The target was a bacterial TRAM domain-containing protein: MARPRPEKQQEETKPAPAQPATRTVLSMQLRIGDRFSDETGAWEVVGRPYTTEGGKIVHARVQRVGQPASVEVRSWDAFKRISVRRATTEEGS

The starting antibody Fv, numbered sequentially along its heavy (H:) and light (L:) chains, was: VH: EVQLVESGGGVVQPGRSLRLSCAASGFTLEDYAIHWVRQAPGKGPEWVAVILIDYDFTHSADSVKGRFTISRDNSFNTLYLQMNSLGPEDTAVYYCARDIEDEDGETGELSFEFWGQGTLVTVSS VL: QSVLTQPPSVSGAPGQRVTISCTGSSSSNGGGSYVHWYQQLPGRAPKLLIFDNNYRPSGVPDRFSGSKSGTSASLAITGLQTEDEAYYYCQSYSYILHSFVFGGGTKVTVL

Predicted complex (target, then binder):
Amino acid sequence: MARPRPEKQQEETKPAPAQPATRTVLSMQLRIGDRFSDETGAWEVVGRPYTTEGGKIVHARVQRVGQPASVEVRSWDAFKRISVRRATTEEGS
Amino acid sequence: EVQLVESGGGVVQPGRSLRLSCAASGFTLEDYAIHWVRQAPGKGPEWVAVILIDYDFTHSADSVKGRFTISRDNSFNTLYLQMNSLGPEDTAVYYCARDIEDEDGETGELSFEFWGQGTLVTVSS
Amino acid sequence: QSVLTQPPSVSGAPGQRVTISCTGSSSSNGGGSYVHWYQQLPGRAPKLLIFDNNYRPSGVPDRFSGSKSGTSASLAITGLQTEDEAYYYCQSYSYILHSFVFGGGTKVTVL
């Protein structure tokens, strides 16, 4: 059955742990400081994303969390969904 | 409220150029991925191009790549589609479209909730 | 021709249930892609009817519903009404084509 789009989150008001908010973003929406995990470990975006192939593919420099010498380039389709932890604090609404 | 109004359509000869505009109101255009989608007479919709939020990345369908350029002017809250080397296959109603509103913590939905009324482009001799 | 395959037409009497299928590949509507549905009345822009497989935007009657299993998605219309006579399109994103793709459309005829 189709469901109405949630109007707003009904989140618990308890103090959150000191953890960045978790959200799913598109690869084209990645920001420096975003952290994600895969089967090889936890990674952090450390370079501004860029595209190749006329916008089809997004690339970003990433490093393994806690290992600054582990920088490599990761690539995704521009609209690939990625679960990230993002510590960026938005200005008030 | 959210409105998208396309303009600039008309009848042009093959090989010519045309620039379409999409005036946005009720929201700040640069905060959203905005698309052009076209629909040839009697056919289903066809995605044309997108300009993306954080880095002004652009991406277009292979059928128009190299000929069409999507852009925007944030001072006028207006999206553009520059169409060069037009052929009969480009005859269509052209819509600008915005994805459903991205709520805090949600990804873009990759759908088209807001559409303009469309502007007709006819390429004929 | 379309990456997403829909039947060209379906029909039903008022009050009946009709369903429209939308079948694609694992990279378009099976491998993590969401399927969206649009209603298009003659002379009008498409209108978003269902997004993310089964969510309904505000203002869309609850007799419209969507589902997805594997690479096949379905739009159901229950309590069919004469104003439901229209074209219906499914849409997703293809990771193989790196493109937003629409089905060829299904005309719903109300008998």
């Amino acid at each position: 059955m189709a469901r109405p789009r949630p109007e707003k989150q009904q989140e618990e008001t308890k103090p959150a742990p000191a953890q960045p908010a978790t959200r799913t973003v598109l690869s084209m929406q990645l920001r420096i400081g975003d952290r994600f995990s895969d089967e090889t470990g936890a990674w952090e975006v450390v370079g501004r994303p860029y595209t190749t192939e006329g916008g089809k593919i997004v690339h970003a420099r990433v490093q393994r969390v806690g290992q600054p010498a582990s920088v490599e380039v990761r690539s995704w389709d521009a609209f690939k969904r990625i679960s990230v932890r993002r510590a960026t604090t938005e200005e008030g609404s | 409220e959210v409105q998208l109004v396309e303009s600039g359509g008309g009848v042009v000869q093959p090989g010519r150029s045309l620039r379409l505009s999409c005036a946005a109101s009720g929201f700040t255009l640069e905060d959203y991925a905005i698309h052009w989608v076209r629909q040839a007479p009697g056919k289903g919709p066809e995605w044309v191009a997108v300009i993306l939020i954080d880095y002004d990345f652009t991406h277009s369908a292979d059928s128009v790549k190299g000929r069409f350029t999507i852009s925007r002017d944030n001072s006028f809250n207006t999206l553009y589609l520059q169409m060069n080397s037009l052929g009969p296959e480009d005859t269509a109603v052209y819509y600008c479209a915005r994805d459903i509103e991205d709520e805090d913590g949600e990804t873009g939905e990759l759908s088209f909730e807001f559409w303009g009324q469309g502007t007709l482009v006819t390429v004929s001799s | 021709q379309s990456v997403l395959t829909q039947p060209p037409s379906v029909s039903g009497a008022p009050g009946q249930r009709v369903t429209i299928s939308c079948t694609g590949s694992s990279s378009s509507n099976g491998g993590g892609s969401y399927v969206h549905w649009y209603q298009q009345l003659p002379g009008r822009a498409p209108k978003l009817l269902i997004f993310d497989n089964n969510y309904r935007p505000s203002g869309v009657p609850d007799r419209f519903s969507g589902s997805k299993s594997g690479t096949s998605a379905s739009l159901a219309i229950t309590g069919l009404q004469t104003e439901d006579e229209a074209y219906y399109y499914c849409q997703s994103y293809s990771y193989i084509l790196h493109s937003f793709v629409f089905g060829g459309g299904t005309k719903v005829t109300v008998l």

Binding was never measured, and every structure and effect described here is a computational prediction.

## Variant 1: L:Y55K

L:Y55 in CDR-L2 lay against target R3 and P6. Lysine was predicted to be neutral and was not kept. It found no lasting partner, the pose shifted, and H:E109 lost its salt bridge to target R5, suggesting that these contacts mattered little.

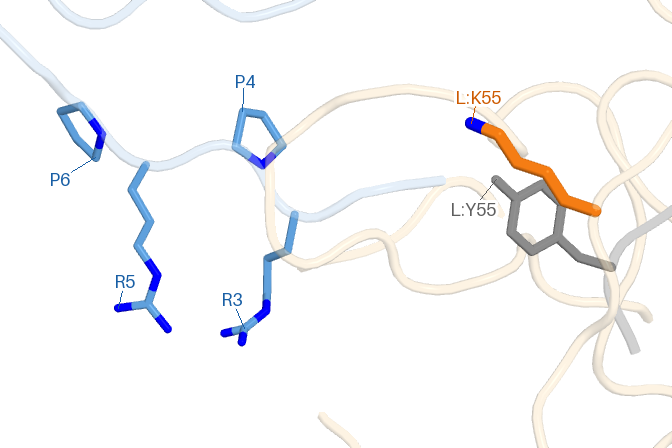
L:Y55K beside target R3 to P6, with the old side chain gray, the new one orange and target residues blue. The close-ups each come from a single predicted structure, whose polar contacts are dashed; only those that persist from model to model count as bonds in the text.

## Variant 2: H:L110N/L:Y93R

H:L110 in CDR-H3 and L:Y93 in CDR-L3 both touched target F79, and the tyrosine also hydrogen-bonded to target D77. Predicted affinity was much lower, and no reliable pose emerged. Polar side chains probably suited the phenyl ring poorly, though either change could have been responsible.

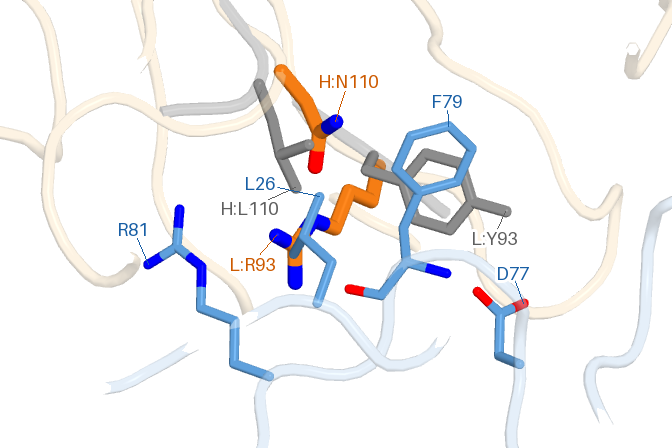
H:L110N/L:Y93R overlaid on the earlier pose, near target L26, D77, F79 and R81.

## Variant 3: H:Y55I

H:Y55 in CDR-H2 rested on target R48 and P49 and hydrogen-bonded to the L30 backbone. The variant ranked higher and became the working design. Isoleucine met target M28 and Q29 instead, and H:F57 gained target G55, A78 and F79. This packing may have outweighed the lost hydrogen bonds, including that from H:T107 to target T24.

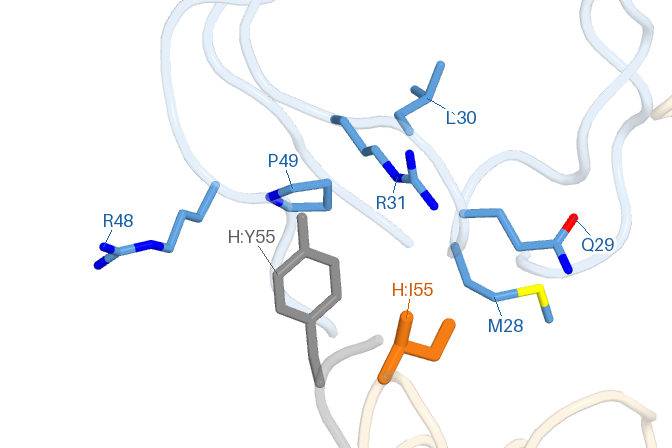
H:Y55I among target M28 to R31, R48 and P49.

## Variant 4: H:E103M/L:Y93F

H:E103 in CDR-H3 only grazed target R5, whereas L:Y93 engaged target D77 and F79. Predicted binding was greatly reduced, and the complex could not be placed with confidence. Phenylalanine lacks the hydroxyl needed to bond to D77, a plausible cause that could not be separated from the methionine's effect.

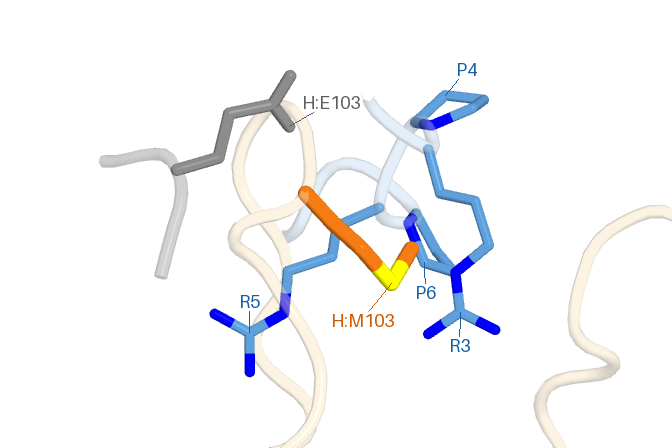
H:E103M overlaid on the earlier pose, beside target R3 to P6.

## Variant 5: H:G108N

H:G108 in CDR-H3 made marginal contact with target R81. Asparagine was predicted to be deleterious. It held no stable contact, and although H:E106 gained a salt bridge to target R23 in the shifted pose, H:I55 left target M28 and Q29. The amide apparently offered little in return for disturbed packing.

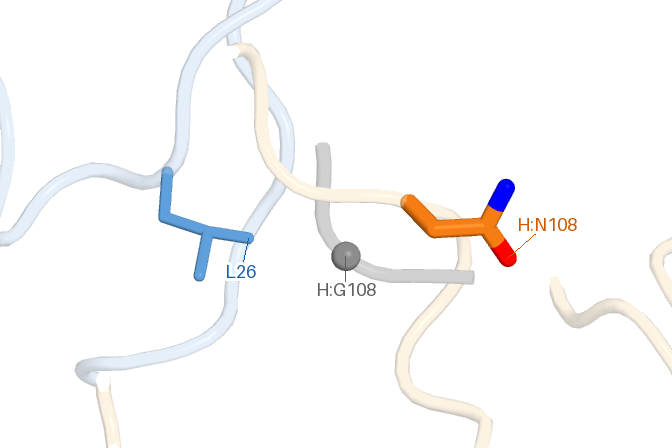
H:G108N near target L26.

## Variant 6: L:P57A

L:P57 in CDR-L2 had no persistent contact with the target. Predicted binding was essentially unchanged, so the proline stayed. Alanine was equally unengaged, and the pose moved enough to part L:Y55 from target P6, again suggesting a dispensable contact.

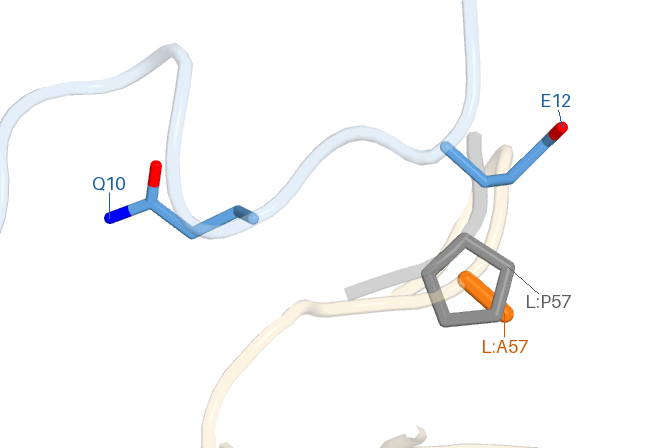
L:P57A near target Q10 and E12, with the old binder overlaid on the new pose.

## Variant 7: L:Y34R/L:F100Y

L:Y34 in CDR-L1 lay against target R81, and L:F100 in CDR-L3 against target F79. This variant was expected to be a far weaker binder and gave no trustworthy pose. The arginine may have repelled R81, or the added hydroxyl may have fitted poorly beside F79.

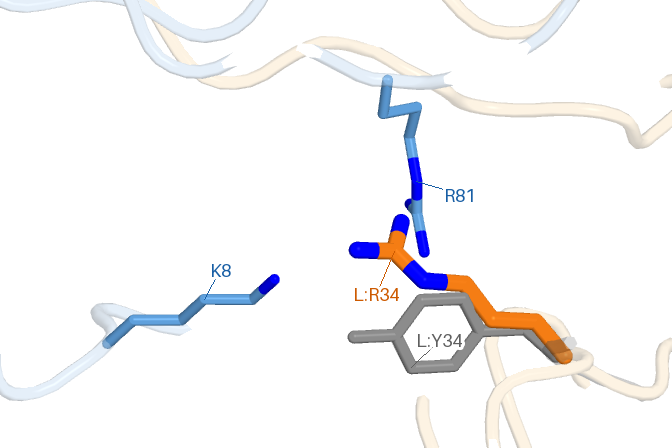
L:Y34R overlaid on the earlier pose, with target K8 and R81.

## Variant 8: L:Y93I

Here L:Y93, the partner of target D77 and F79, was changed alone. Predicted affinity was lower. Isoleucine still reached F79 but lost D77, and the altered pose drew H:I55 off target M28 and Q29. Hydrophobic contact alone seemed unable to replace a ring bearing a hydrogen-bond donor.

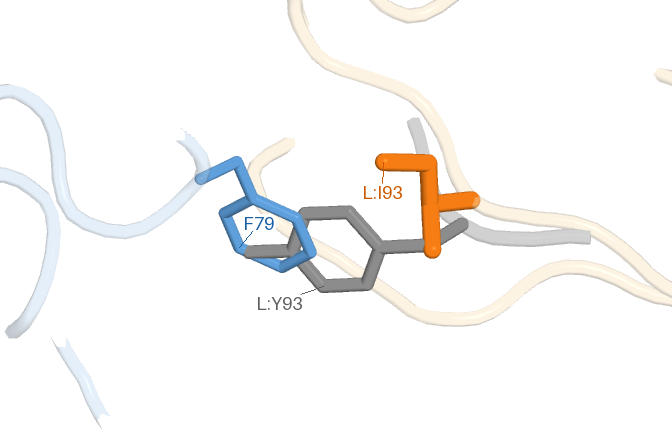
L:Y93I beside target F79, with the old binder overlaid on the new pose.

## Variant 9: H:F57Y/H:G108L

H:F57 in CDR-H2 sat among target M28, T51, G55, A78 and F79, while H:G108 skimmed target R81. The pair was predicted to be beneficial and entered the working design.

Tyrosine kept the ring's contacts and added a hydrogen bond to the target G55 backbone. Leucine met target L26, a hydrophobic neighbor that presumably suited it better than asparagine, and its backbone bonded to R81. Nearby, H:E106 gained salt bridges to target R23 and R86. Either change, or both, could have produced the gain.

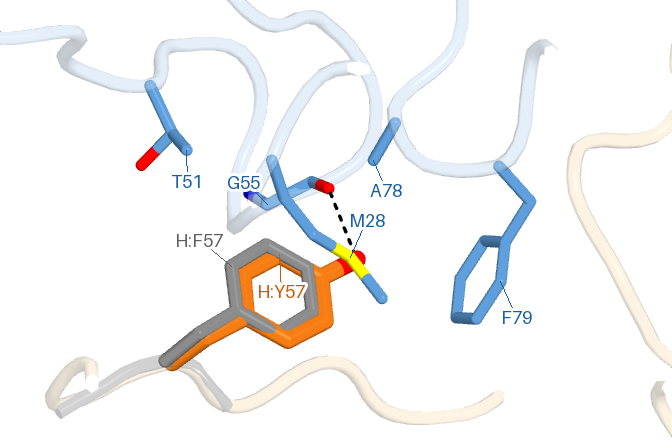
H:F57Y among target M28, T51, G55, A78 and F79.

## Variant 10: H:V50F

H:V50 in CDR-H2 only just reached target F79. With phenylalanine, the design ranked lower. The ring contacted target M28 and F79, but the pose moved, separating H:L52 from M28 and breaking the bond from H:H59 to the target G54 backbone. The extra bulk probably crowded its neighbors.

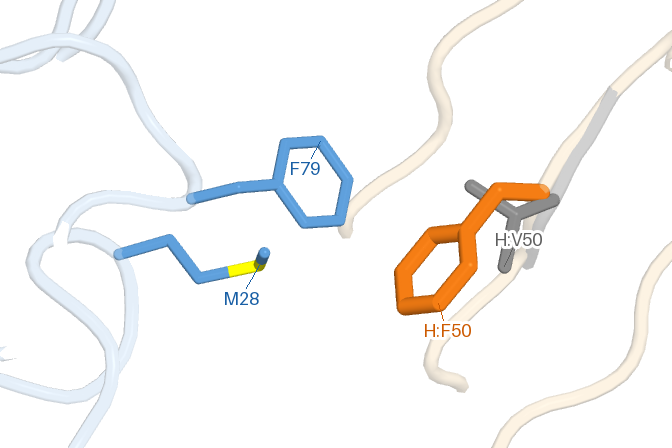
H:V50F near target M28 and F79, with the old binder overlaid on the new pose.

## Variant 11: H:I55Y/H:E101S

H:I55 touched target M28, and H:E101 in CDR-H3 had no consistent partner. Predicted binding was improved, and both changes were carried forward.

In a shifted pose, the restored tyrosine kept M28 and recovered target R48, P49 and the L30 hydrogen bond. The serine's backbone bonded to target R5, H:D54 bonded to target Q29, and H:L110 reached target L26. Since isoleucine had earlier outranked tyrosine, either the preference at H:55 depended on its surroundings or the serine supplied the gain.

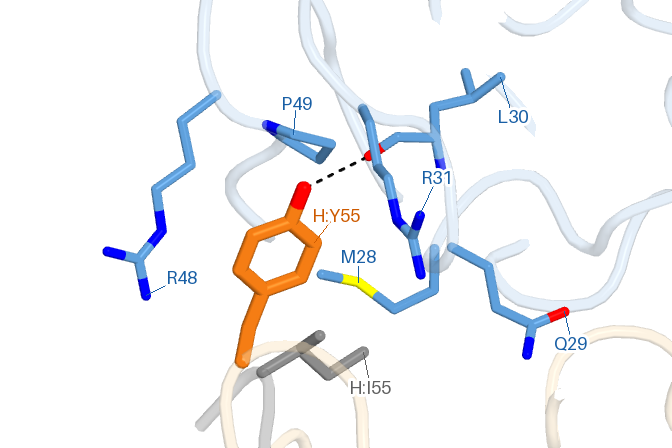
H:I55Y among target M28 to R31, R48 and P49.

## Variant 12: H:Y57F/H:E106Y

H:Y57 hydrogen-bonded to target G55, and H:E106 in CDR-H3 formed salt bridges with target R23, R31 and R86. The variant ranked far lower than the working design. Phenylalanine retained only target M28 and T51, and the new tyrosine merely leaned on R23. Removing a negative charge from an arginine cluster was probably costly, although the lost hydroxyl at H:57 may have contributed.

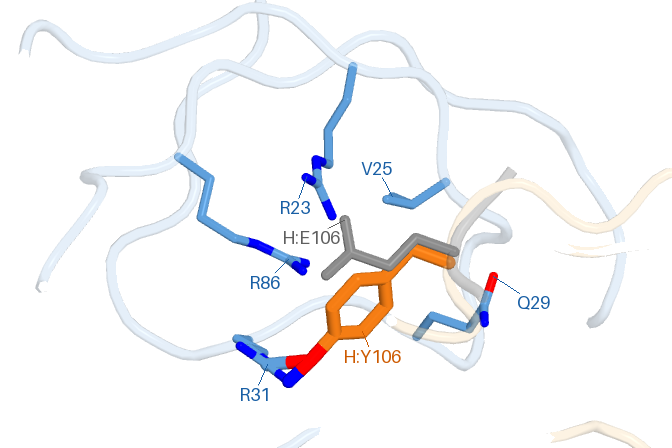
H:E106Y with target R23, V25, Q29, R31 and R86.

## Variant 13: H:L52W/H:Y55F

Both CDR-H2 residues touched target M28, and H:Y55 also engaged target L30, R48 and P49. The changes were predicted to be strongly deleterious. Tryptophan spread over target L26, M28 and Q29, while phenylalanine kept only M28 and H:L110 lost L26. Crowding by the indole, the missing hydrogen bond to L30, or both could explain this.

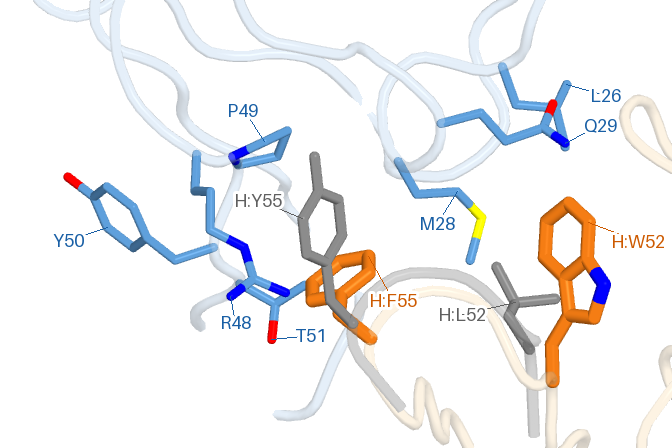
H:L52W/H:Y55F near target L26, M28, Q29 and R48 to T51.

## Variant 14: H:L108G/H:L110V

These CDR-H3 leucines both covered target L26, with H:L108 also bonding to target R81 and H:L110 touching target F79. Predicted affinity was far lower. The smaller residues scarcely reached the target, and the pose shifted, suggesting that this hydrophobic patch needed longer side chains.

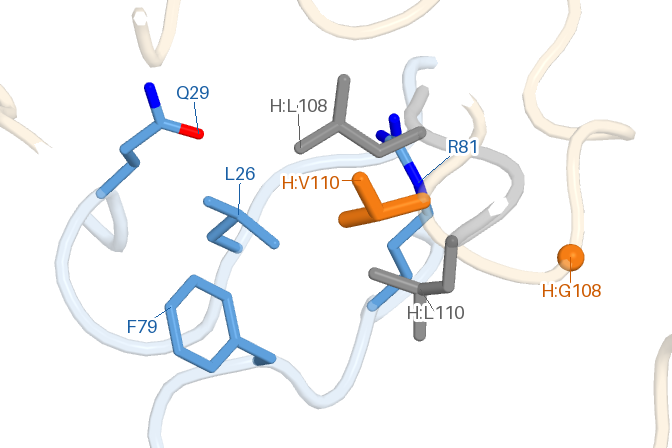
H:L108G/H:L110V near target L26, Q29, F79 and R81.

## Variant 15: H:Y57I

H:Y57 spanned target M28, T51, A78 and F79 and bonded to the G55 backbone. Isoleucine was expected to make a much weaker binder. No dependable pose was available to explain why, but a short, branched side chain probably could not replace the ring and its hydroxyl.

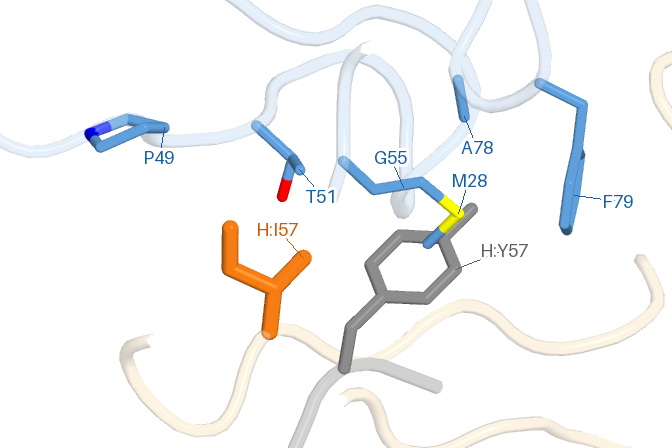
H:Y57I among target M28, P49, T51, G55, A78 and F79.

## The final design and its interface

Variant 11 was the best overall and ranked far higher than the start, from which it differed by H:F57Y/H:E101S/H:G108L: VH: EVQLVESGGGVVQPGRSLRLSCAASGFTLEDYAIHWVRQAPGKGPEWVAVILIDYDYTHSADSVKGRFTISRDNSFNTLYLQMNSLGPEDTAVYYCARDISDEDGETLELSFEFWGQGTLVTVSS VL: QSVLTQPPSVSGAPGQRVTISCTGSSSSNGGGSYVHWYQQLPGRAPKLLIFDNNYRPSGVPDRFSGSKSGTSASLAITGLQTEDEAYYYCQSYSYILHSFVFGGGTKVTVL

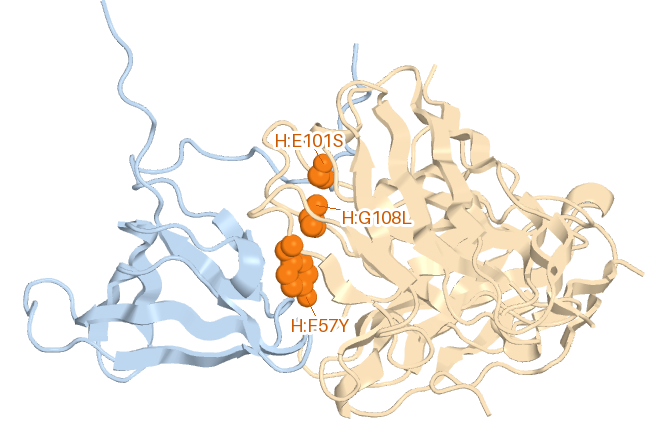
The final complex, with the target pale blue, the binder pale orange and side chains that differ from the start as orange spheres.

The predictions favored hydrophobic cover for target L26, M28 and F79, supplied by leucines at H:52, H:108 and H:110 and rings at H:57, L:93 and L:100. Tyrosine suited H:57 and L:93, where it could also hydrogen-bond to target G55 and D77, while the choice at H:55 was less clear. The best model also placed an acidic residue at H:106, facing target R23, R31 and R86.

The predictions disfavored a bulky ring at H:50, asparagine at H:108, and isoleucine at H:57 or L:93. Less certainly, since the changes came in pairs, they argued against shrinking the CDR-H3 leucines, enlarging H:52, removing the charge at H:106, adding polarity at H:110 or L:100, or placing arginine beside target R81. The CDR-L2 positions tested made little predicted difference.